Reshaping a nanobody against an AMMECR1 domain protein

The target was an AMMECR1 domain-containing protein from Oceanospirillales, possibly one domain of it: MDKEQQNALLNLAEKTIRLGCEGLKEPAISNQLTTGLGSPFTELQATFVSLHKYGELRGCIGSLEAQRSLANDIIYNAYAAAFHDHRFTPVDTTELDELEIEISVLTVPEPISADSEQELLNQLVPNIDGLIIDDNHGHRATFLPQVWEQLPAPEEFLNHLKRKAGLSGDLWPEGMQCYRYHCLAFNNRREG

The starting binder was a nanobody of 118 residues: QVQLQESGGGLVQAGGSLRLSCAGSGRILSFYSVAWFRQAPGKEREFVSSINLLGGTTVYRDSVKGRFTIARDNAANAVYLQMNSLKPEDTAVYYCAAIDEFGRIDYWGQGTQVTVSS

Predicted structure:
């Protein structure tokens, strides 16, 4: 994905939020912004849209699975991050020029071949890998790659992820499925 | 299975205080954002306050700013909502919710009744 395509996605997110502040809702926003788009914008992709204001998180909504086209997923997540993030009040018109938008495009999660916890630990790449664990018995969780900044040791990273999934006291459930994914992130910050 | 359990609700006179607790079992709440919502009879559920994962940034509904304080206790695997200067308008069932980094509500609590008498 080149810089021109990245800027087009950032502009799409910005326009979505602006139209939402003006009172438009789906499907009107998508109809207005996606007409005439082709590849890669029409390909299924999972994305994550983060909004910041003065360096502080203002909204953050994403998809783990690629269920919508790249363009529609950006529109959905940008709109939700601005107006339907359960952690924040809706963005209003006075905030628009102060918002910093960051987009992450997620790779399709790929299985990690690991027969043991230690084998998984040996394969993790700090600051690069997003990780999903799932025991298929209701214990499923993920950490995005950015969590490594706070949990740089693979043992701590995985231990906390297991606890997030609700695995208490167990060493390593038989049949634990593990997947890795990566993020391509870009933003509209002038200072970078 | 993750369960969130609210506690600390009850009957209190206007101007009084209550402290609600949202306790997690089987999961580490420090890696979830936790939000409090409330629902009065005949009204829609509304946002009250949240505390973000890891960084602890807090958000408040305007009508509760300065009266309510949200705090996280990772050692107790819990989030608290201190409610001061309570008003009859604060009467509702209060729910906590665990919100993942994608912004999805993964788990709801069952709710605790808060009743503020005039």

The site combined nonpolar target residues, including Phe48, Leu64, Phe143 and Leu144, with basic ones, notably loop residue Arg87 and the helical pair Arg163 and Lys164. The nanobody faced it with its three binding loops, CDR1, CDR2 and CDR3, and part of its framework. Numbering runs sequentially along each chain rather than following an antibody scheme.

All structures and binding effects described here were inferred by computation, and none was observed. Each trial made substitutions in the best binder so far, called the reference.

Trial 1 combined Thr57Ser in CDR2 with Glu101Asp, Gly103Ser and Ile105Asn in CDR3, and underperformed in silico. No reliable pose emerged. In the reference, Glu101 formed a salt bridge with target Lys164 and Ile105 lay against target His86. A shorter acid and a polar replacement for isoleucine may have served those partners less well.

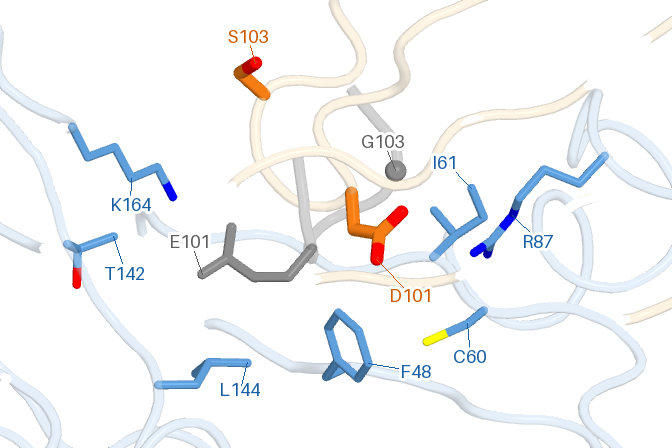
Glu101Asp and Gly103Ser near target Arg87, Leu144 and Lys164, with old side chains gray, new ones orange and target residues blue. In every panel, a dashed line is a polar contact in that particular model; the text follows the consensus of the predictions, so the two can differ.

Trial 2 tried Tyr32Pro in CDR1 with Leu54Phe and Val59Ile in CDR2, and was predicted to diminish binding. The original residues had touched target Lys164, Gln150 and Phe88, respectively. Proline restricts a backbone and the other substitutions add bulk, but with the pose uncertain, the cause was unclear.

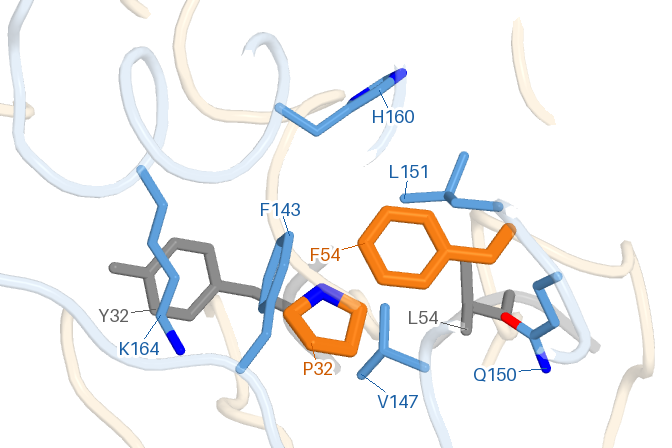
Leu54Phe and Tyr32Pro with target Phe143, Gln150 and Lys164.

In trial 3, Gly55Arg in CDR2 accompanied Asp100Glu, Glu101Asp and Ile105Ser in CDR3. The set was expected to hurt, and could not be placed confidently. Once again the Lys164 partner had been shortened and the His86 partner made polar.

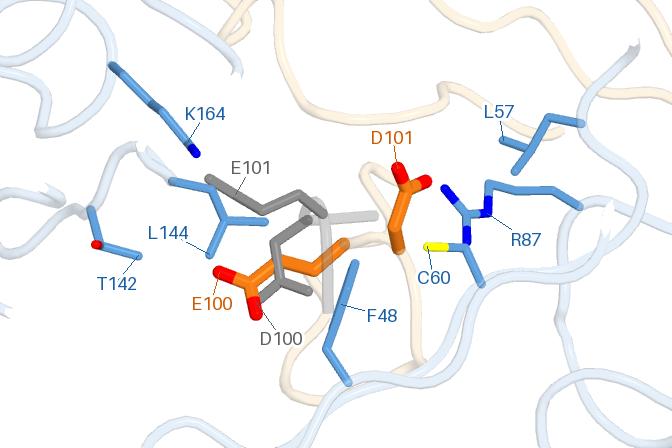
Glu101Asp and Asp100Glu, overlaid on the reference pose, with target Arg87 and Lys164.

Trial 4 brought Gly26Leu and Phe31Tyr to CDR1 and Asp100Ala and Phe102Asn to CDR3, and was inferior by the score. Binder Phe102 had nestled among target Phe48, Gly62, Ser63, Leu64, Thr142 and Leu144. A small amide might cover that surface poorly, though no dependable pose was available to check.

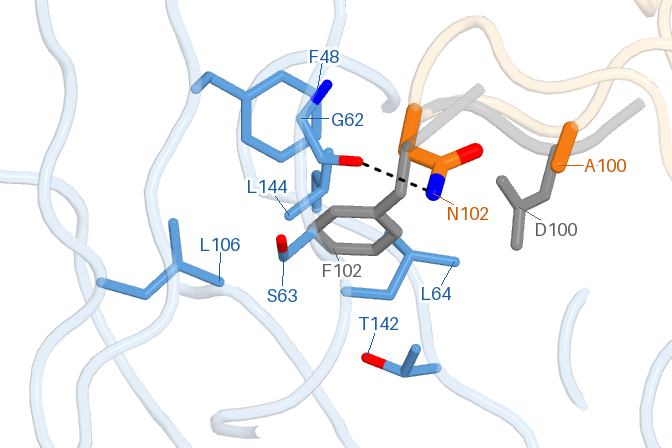
Phe102Asn and Asp100Ala with target Phe48, Leu64 and Leu144.

Trial 5, with Phe31Trp, Asn52Leu and Asp100Lys, one in each loop, was predicted to be harmful. Its placement was unresolved. Binder Phe31 had sat against target Phe143, Leu151, His160 and Lys164, where tryptophan may have been too large.

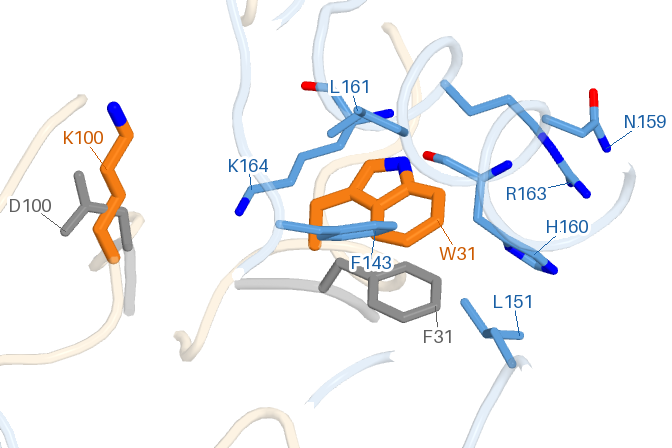
Phe31Trp and Asp100Lys, overlaid on the reference pose, with target Phe143, His160 and Lys164.

Tyr32Phe, Gly55Ser, Glu101Asp and Gly103Ser made up trial 6, which underperformed in silico and had no trustworthy pose. Aspartate at 101 had now appeared in three losing variants. That suggested the reach of glutamate toward target Lys164 mattered, although this substitution was never made alone.

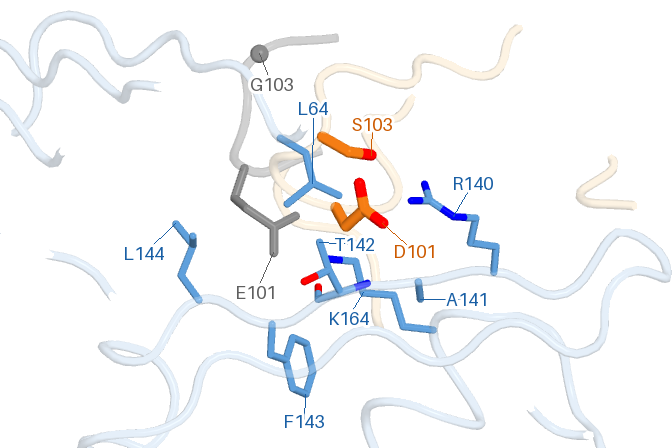
Glu101Asp and Gly103Ser, overlaid on the reference pose, with target Leu144 and Lys164.

Trial 7 trimmed CDR2 with Asn52Gly and Leu53Ala. The pair was expected to help, and this design became the reference. Asn52 had only grazed target Leu57, Arg87 and Phe88, and neither new residue made a lasting contact, so the contacts did not explain the gain.

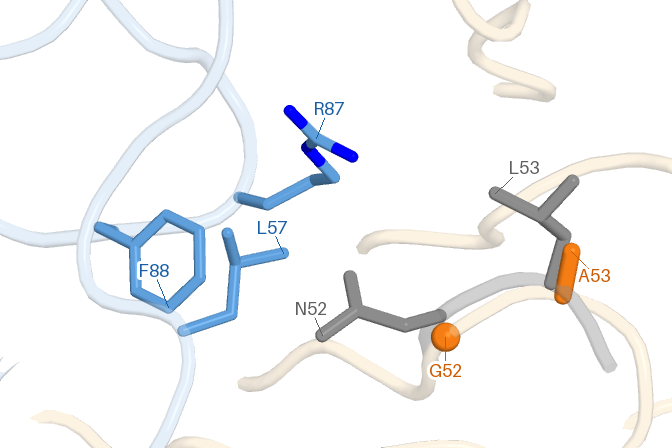
Asn52Gly and Leu53Ala with target Leu57, Arg87 and Phe88.

Trial 8 joined Arg27Lys and Ser33Val in CDR1 to Leu54Tyr in CDR2, and was predicted to diminish binding sharply. No convincing pose remained. Binder Arg27 had hydrogen-bonded to the backbone of target Lys164, which lysine might not reproduce, and valine replaced a polar neighbor of target Arg87 with a nonpolar one.

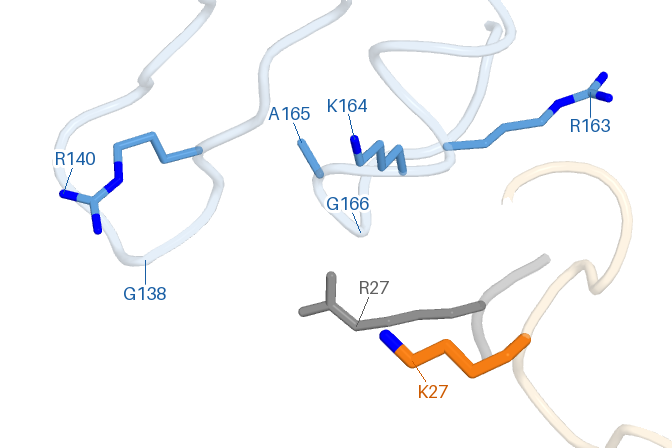
Arg27Lys with target Arg163, Lys164 and Gly166.

Trial 9 introduced Phe31Tyr, Ser33Glu, Gly55Leu and Phe102Arg. Together they were predicted to boost binding greatly, and all were carried into the new reference. In CDR1, Tyr31 kept most of the old ring's packing and added hydrogen bonds to target His160, including its backbone, and to Arg163. Glu33 turned a simple contact with target Arg87 into a salt bridge. In CDR2, Leu55 gained a backbone hydrogen bond to target Gln150.

In CDR3, Arg102 covered less of the target than phenylalanine had, but still touched Gly62 and Leu64 and kept the backbone-to-backbone hydrogen bond with Gly62. The pose shifted: binder Leu54, Glu101 and Arg104 reached target Leu151, Leu64 and Tyr76, respectively, while binder Ser50 and Val59 left target Arg87 and Phe88. The new polar pairings plausibly contributed, but no single substitution could be credited.

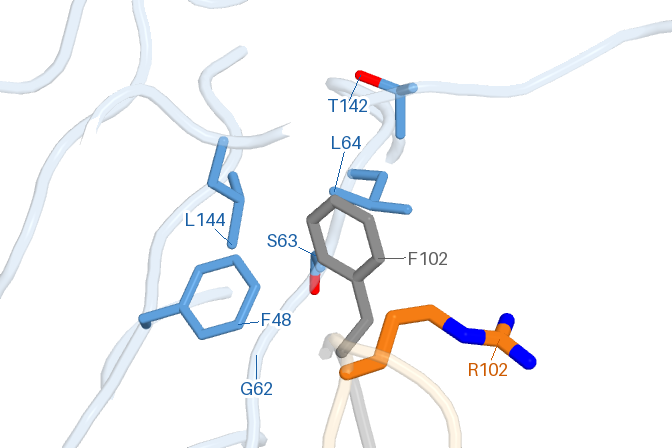
Phe102Arg with target Phe48, Gly62, Leu64 and Leu144.

Trial 10 made the reversions Tyr31Phe and Arg102Phe, and was far inferior by the score. Phe31 packed as tyrosine had, without its hydrogen bonds. Phe102 recovered its broad nonpolar contact, but binder Glu101 and Arg104 lost target Leu64 and Tyr76. At least one of Tyr31 and Arg102 therefore mattered, and more packing at 102 was no guarantee of a better design.

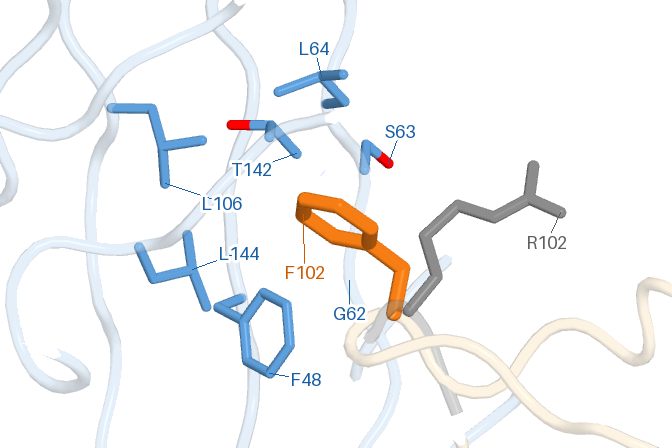
Arg102Phe with target Phe48, Leu64 and Leu144.

Trial 11 paired Leu55Ser and Gly56His in CDR2 with Ile99Asp and Arg102Leu in CDR3, and was expected to hurt badly. The hydrogen bonds from 55 to target Gln150 and from 102 to target Gly62 disappeared, as did that from Tyr31 to the His160 backbone. Asp99 gave up isoleucine's contact with target Arg87 and formed no salt bridge in return. New contacts from binder Arg27 apparently could not compensate.

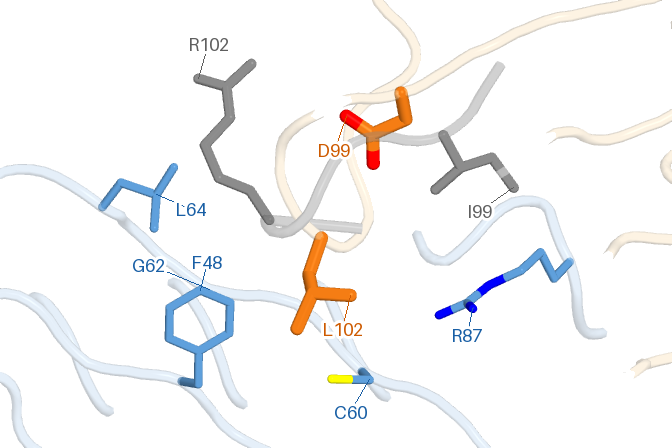
Arg102Leu and Ile99Asp with target Phe48, Gly62 and Arg87.

Trial 12 placed Ile28Gln in CDR1 and Leu55His and Thr57Ser in CDR2. It outperformed the reference in silico and took its place. His55 preserved the backbone bond to target Gln150, Gln28 made less contact with target Arg163 than isoleucine had, and Ser57 stayed clear of the target. No new contact accounted for the improvement, though polar residues may simply suit this rim.

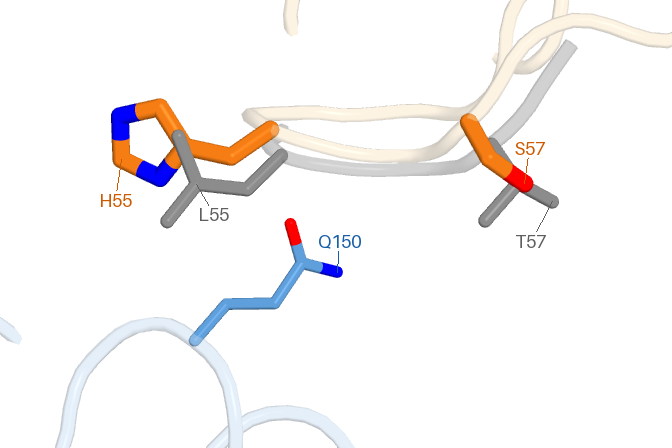
Leu55His and Thr57Ser with target Gln150.

Tyr31Leu, Ile99Thr and Arg102Lys followed in trial 13 and were predicted to be very harmful, leaving no credible pose. Leucine lacks the ring and hydroxyl that had engaged target His160, and threonine offers Arg87 less nonpolar surface. Keeping a positive charge at 102 did not rescue the combination.

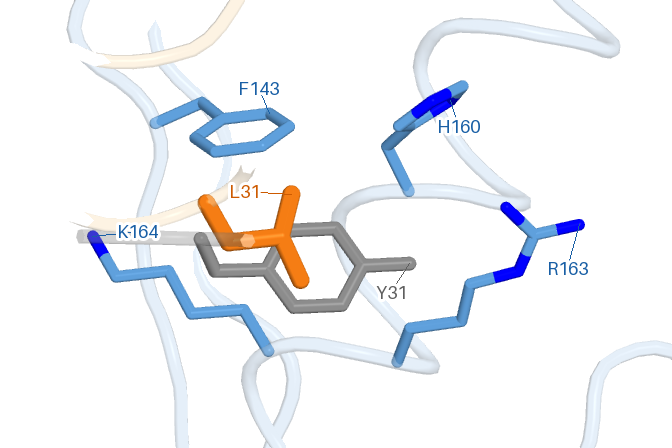
Tyr31Leu with target Phe143, His160, Arg163 and Lys164.

Trial 14 tested Tyr31Glu, Arg102Val and Arg104Trp, and underperformed heavily in silico. Glu31 formed a salt bridge with target Arg163 but lost Phe143 and the bond to the His160 backbone. Val102 held on to target Gly62. In CDR3, Trp104 removed a positive charge from beside target Arg68 and packed against Ile61, Tyr76 and Ala80. These attractive contacts left the result hard to explain, unless losing Tyr31 or Arg102 outweighed them.

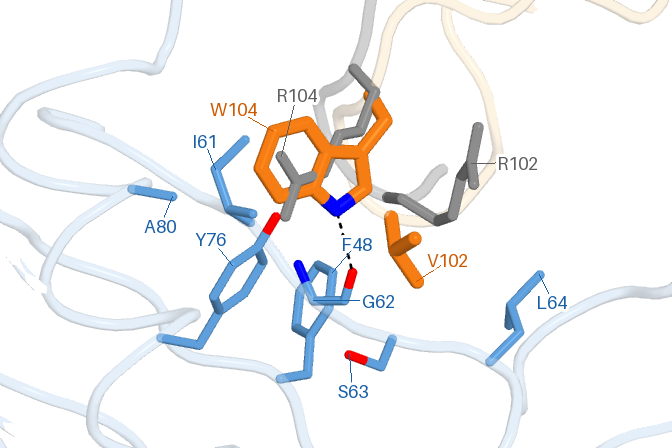
Arg102Val and Arg104Trp with target Ile61, Gly62, Tyr76 and Ala80.

In trial 15, Glu33Asp, His55Arg, Gly103Tyr and Arg104Pro were expected to hurt considerably, and the pose became uncertain. Aspartate shortened the partner of target Arg87, tyrosine added bulk near target Cys60 and Ile61, and proline constrained CDR3. Any of these could have contributed.

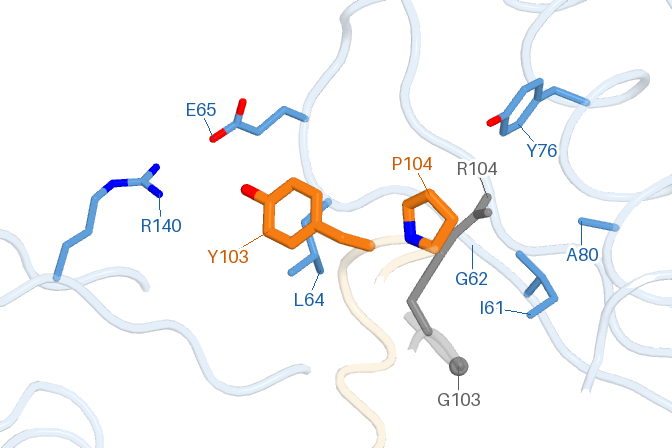
Arg104Pro and Gly103Tyr, overlaid on the reference pose, with target Ile61, Gly62 and Tyr76.

Trial 16 combined Tyr31Phe, His55Tyr, Arg102Phe and Gly103Ser, and was predicted to diminish binding markedly. Tyr55 retained the backbone bond to target Gln150, and Ser103 added a hydrogen bond to the backbone of target Cys60. However, position 31 lost its bonds to His160 and position 102 its bond to Gly62, echoing the cost of the same two reversions in trial 10.

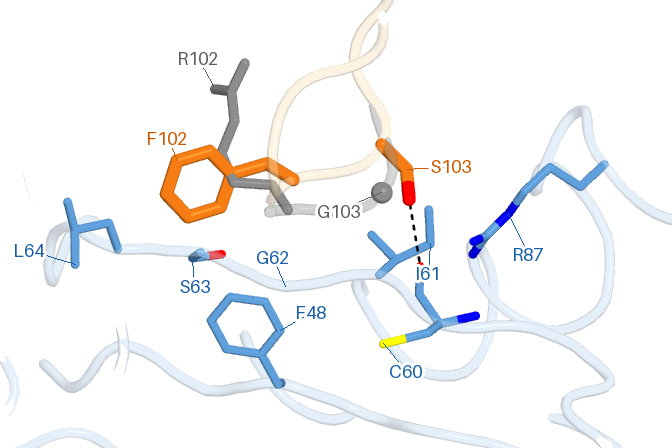
Arg102Phe and Gly103Ser with target Phe48, Cys60 and Gly62.

Trial 17, comprising Ala53His, His55Gly and Arg104Tyr, was inferior by the score. His53 gained a backbone hydrogen bond to target Gln150 as Gly55 lost one, and Tyr104 traded target Tyr76 for Ile61. Removing the like-charge pairing with target Arg68 again came with no net benefit.

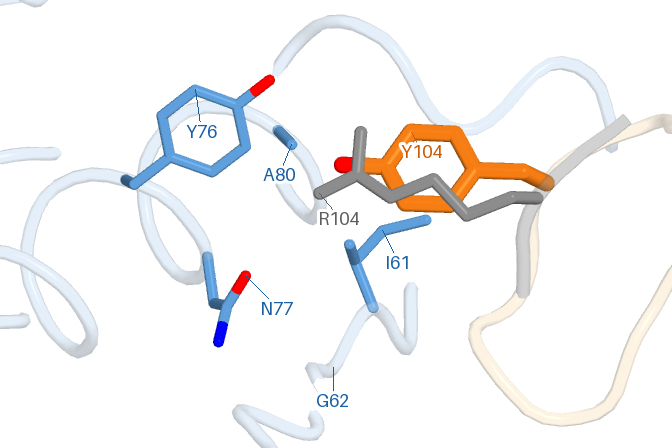
Arg104Tyr with target Ile61, Tyr76 and Ala80.

His55Gly, Asp100Arg and Arg102Phe formed trial 18, which was predicted to be strongly harmful. Gly55 let go of target Gln150, and Arg100 merely brushed Leu64. Phe102 packed widely but lacked the Gly62 hydrogen bond, while binder Ile99 and Glu101 lost target Arg87 and Leu64. Tyr31 was still present, so it was evidently not sufficient by itself.

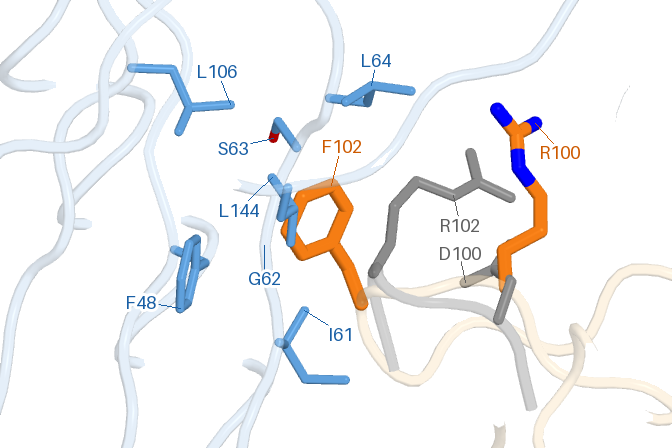
Arg102Phe and Asp100Arg with target Phe48, Gly62, Leu64 and Leu144.

The best design overall came from trial 12. It was far superior to the start by the score and had a confidently predicted interface. It carried Ile28Gln, Phe31Tyr, Ser33Glu, Asn52Gly, Leu53Ala, Gly55His, Thr57Ser and Phe102Arg: QVQLQESGGGLVQAGGSLRLSCAGSGRQLSYYEVAWFRQAPGKEREFVSSIGALHGSTVYRDSVKGRFTIARDNAANAVYLQMNSLKPEDTAVYYCAAIDERGRIDYWGQGTQVTVSS

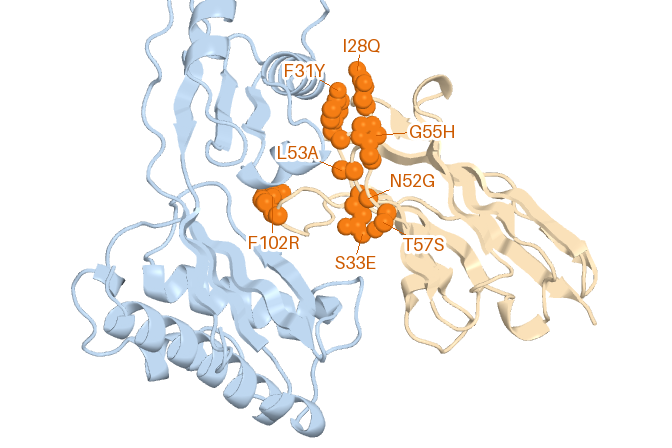
The final complex, with the target pale blue, the binder pale orange and side chains that differ from the start as orange spheres.

So what does this target want? The predictions favored tyrosine at binder position 31, packing against target Phe143, Arg163 and Lys164 while hydrogen-bonding to His160. They favored glutamates at 33 and 101, long enough to pair with target Arg87 and Lys164, and arginine at 102, touching target Leu64 with its backbone bonded to Gly62. In CDR2, they favored small residues at 52 and 53, leucine at 54, and histidine or leucine at 55 with its backbone bonded to target Gln150. Nonpolar and aromatic binder residues completed the interface: Phe47 and Ile99 against target Arg87, and Phe37, Ile105 and Trp108 against His86.

The predictions disfavored shortening either glutamate, enlarging Gly103, returning position 55 to glycine, and giving up Tyr31 or Arg102, even for more nonpolar contact. Because every trial changed several residues, these preferences are best read as a pattern for the interface as a whole.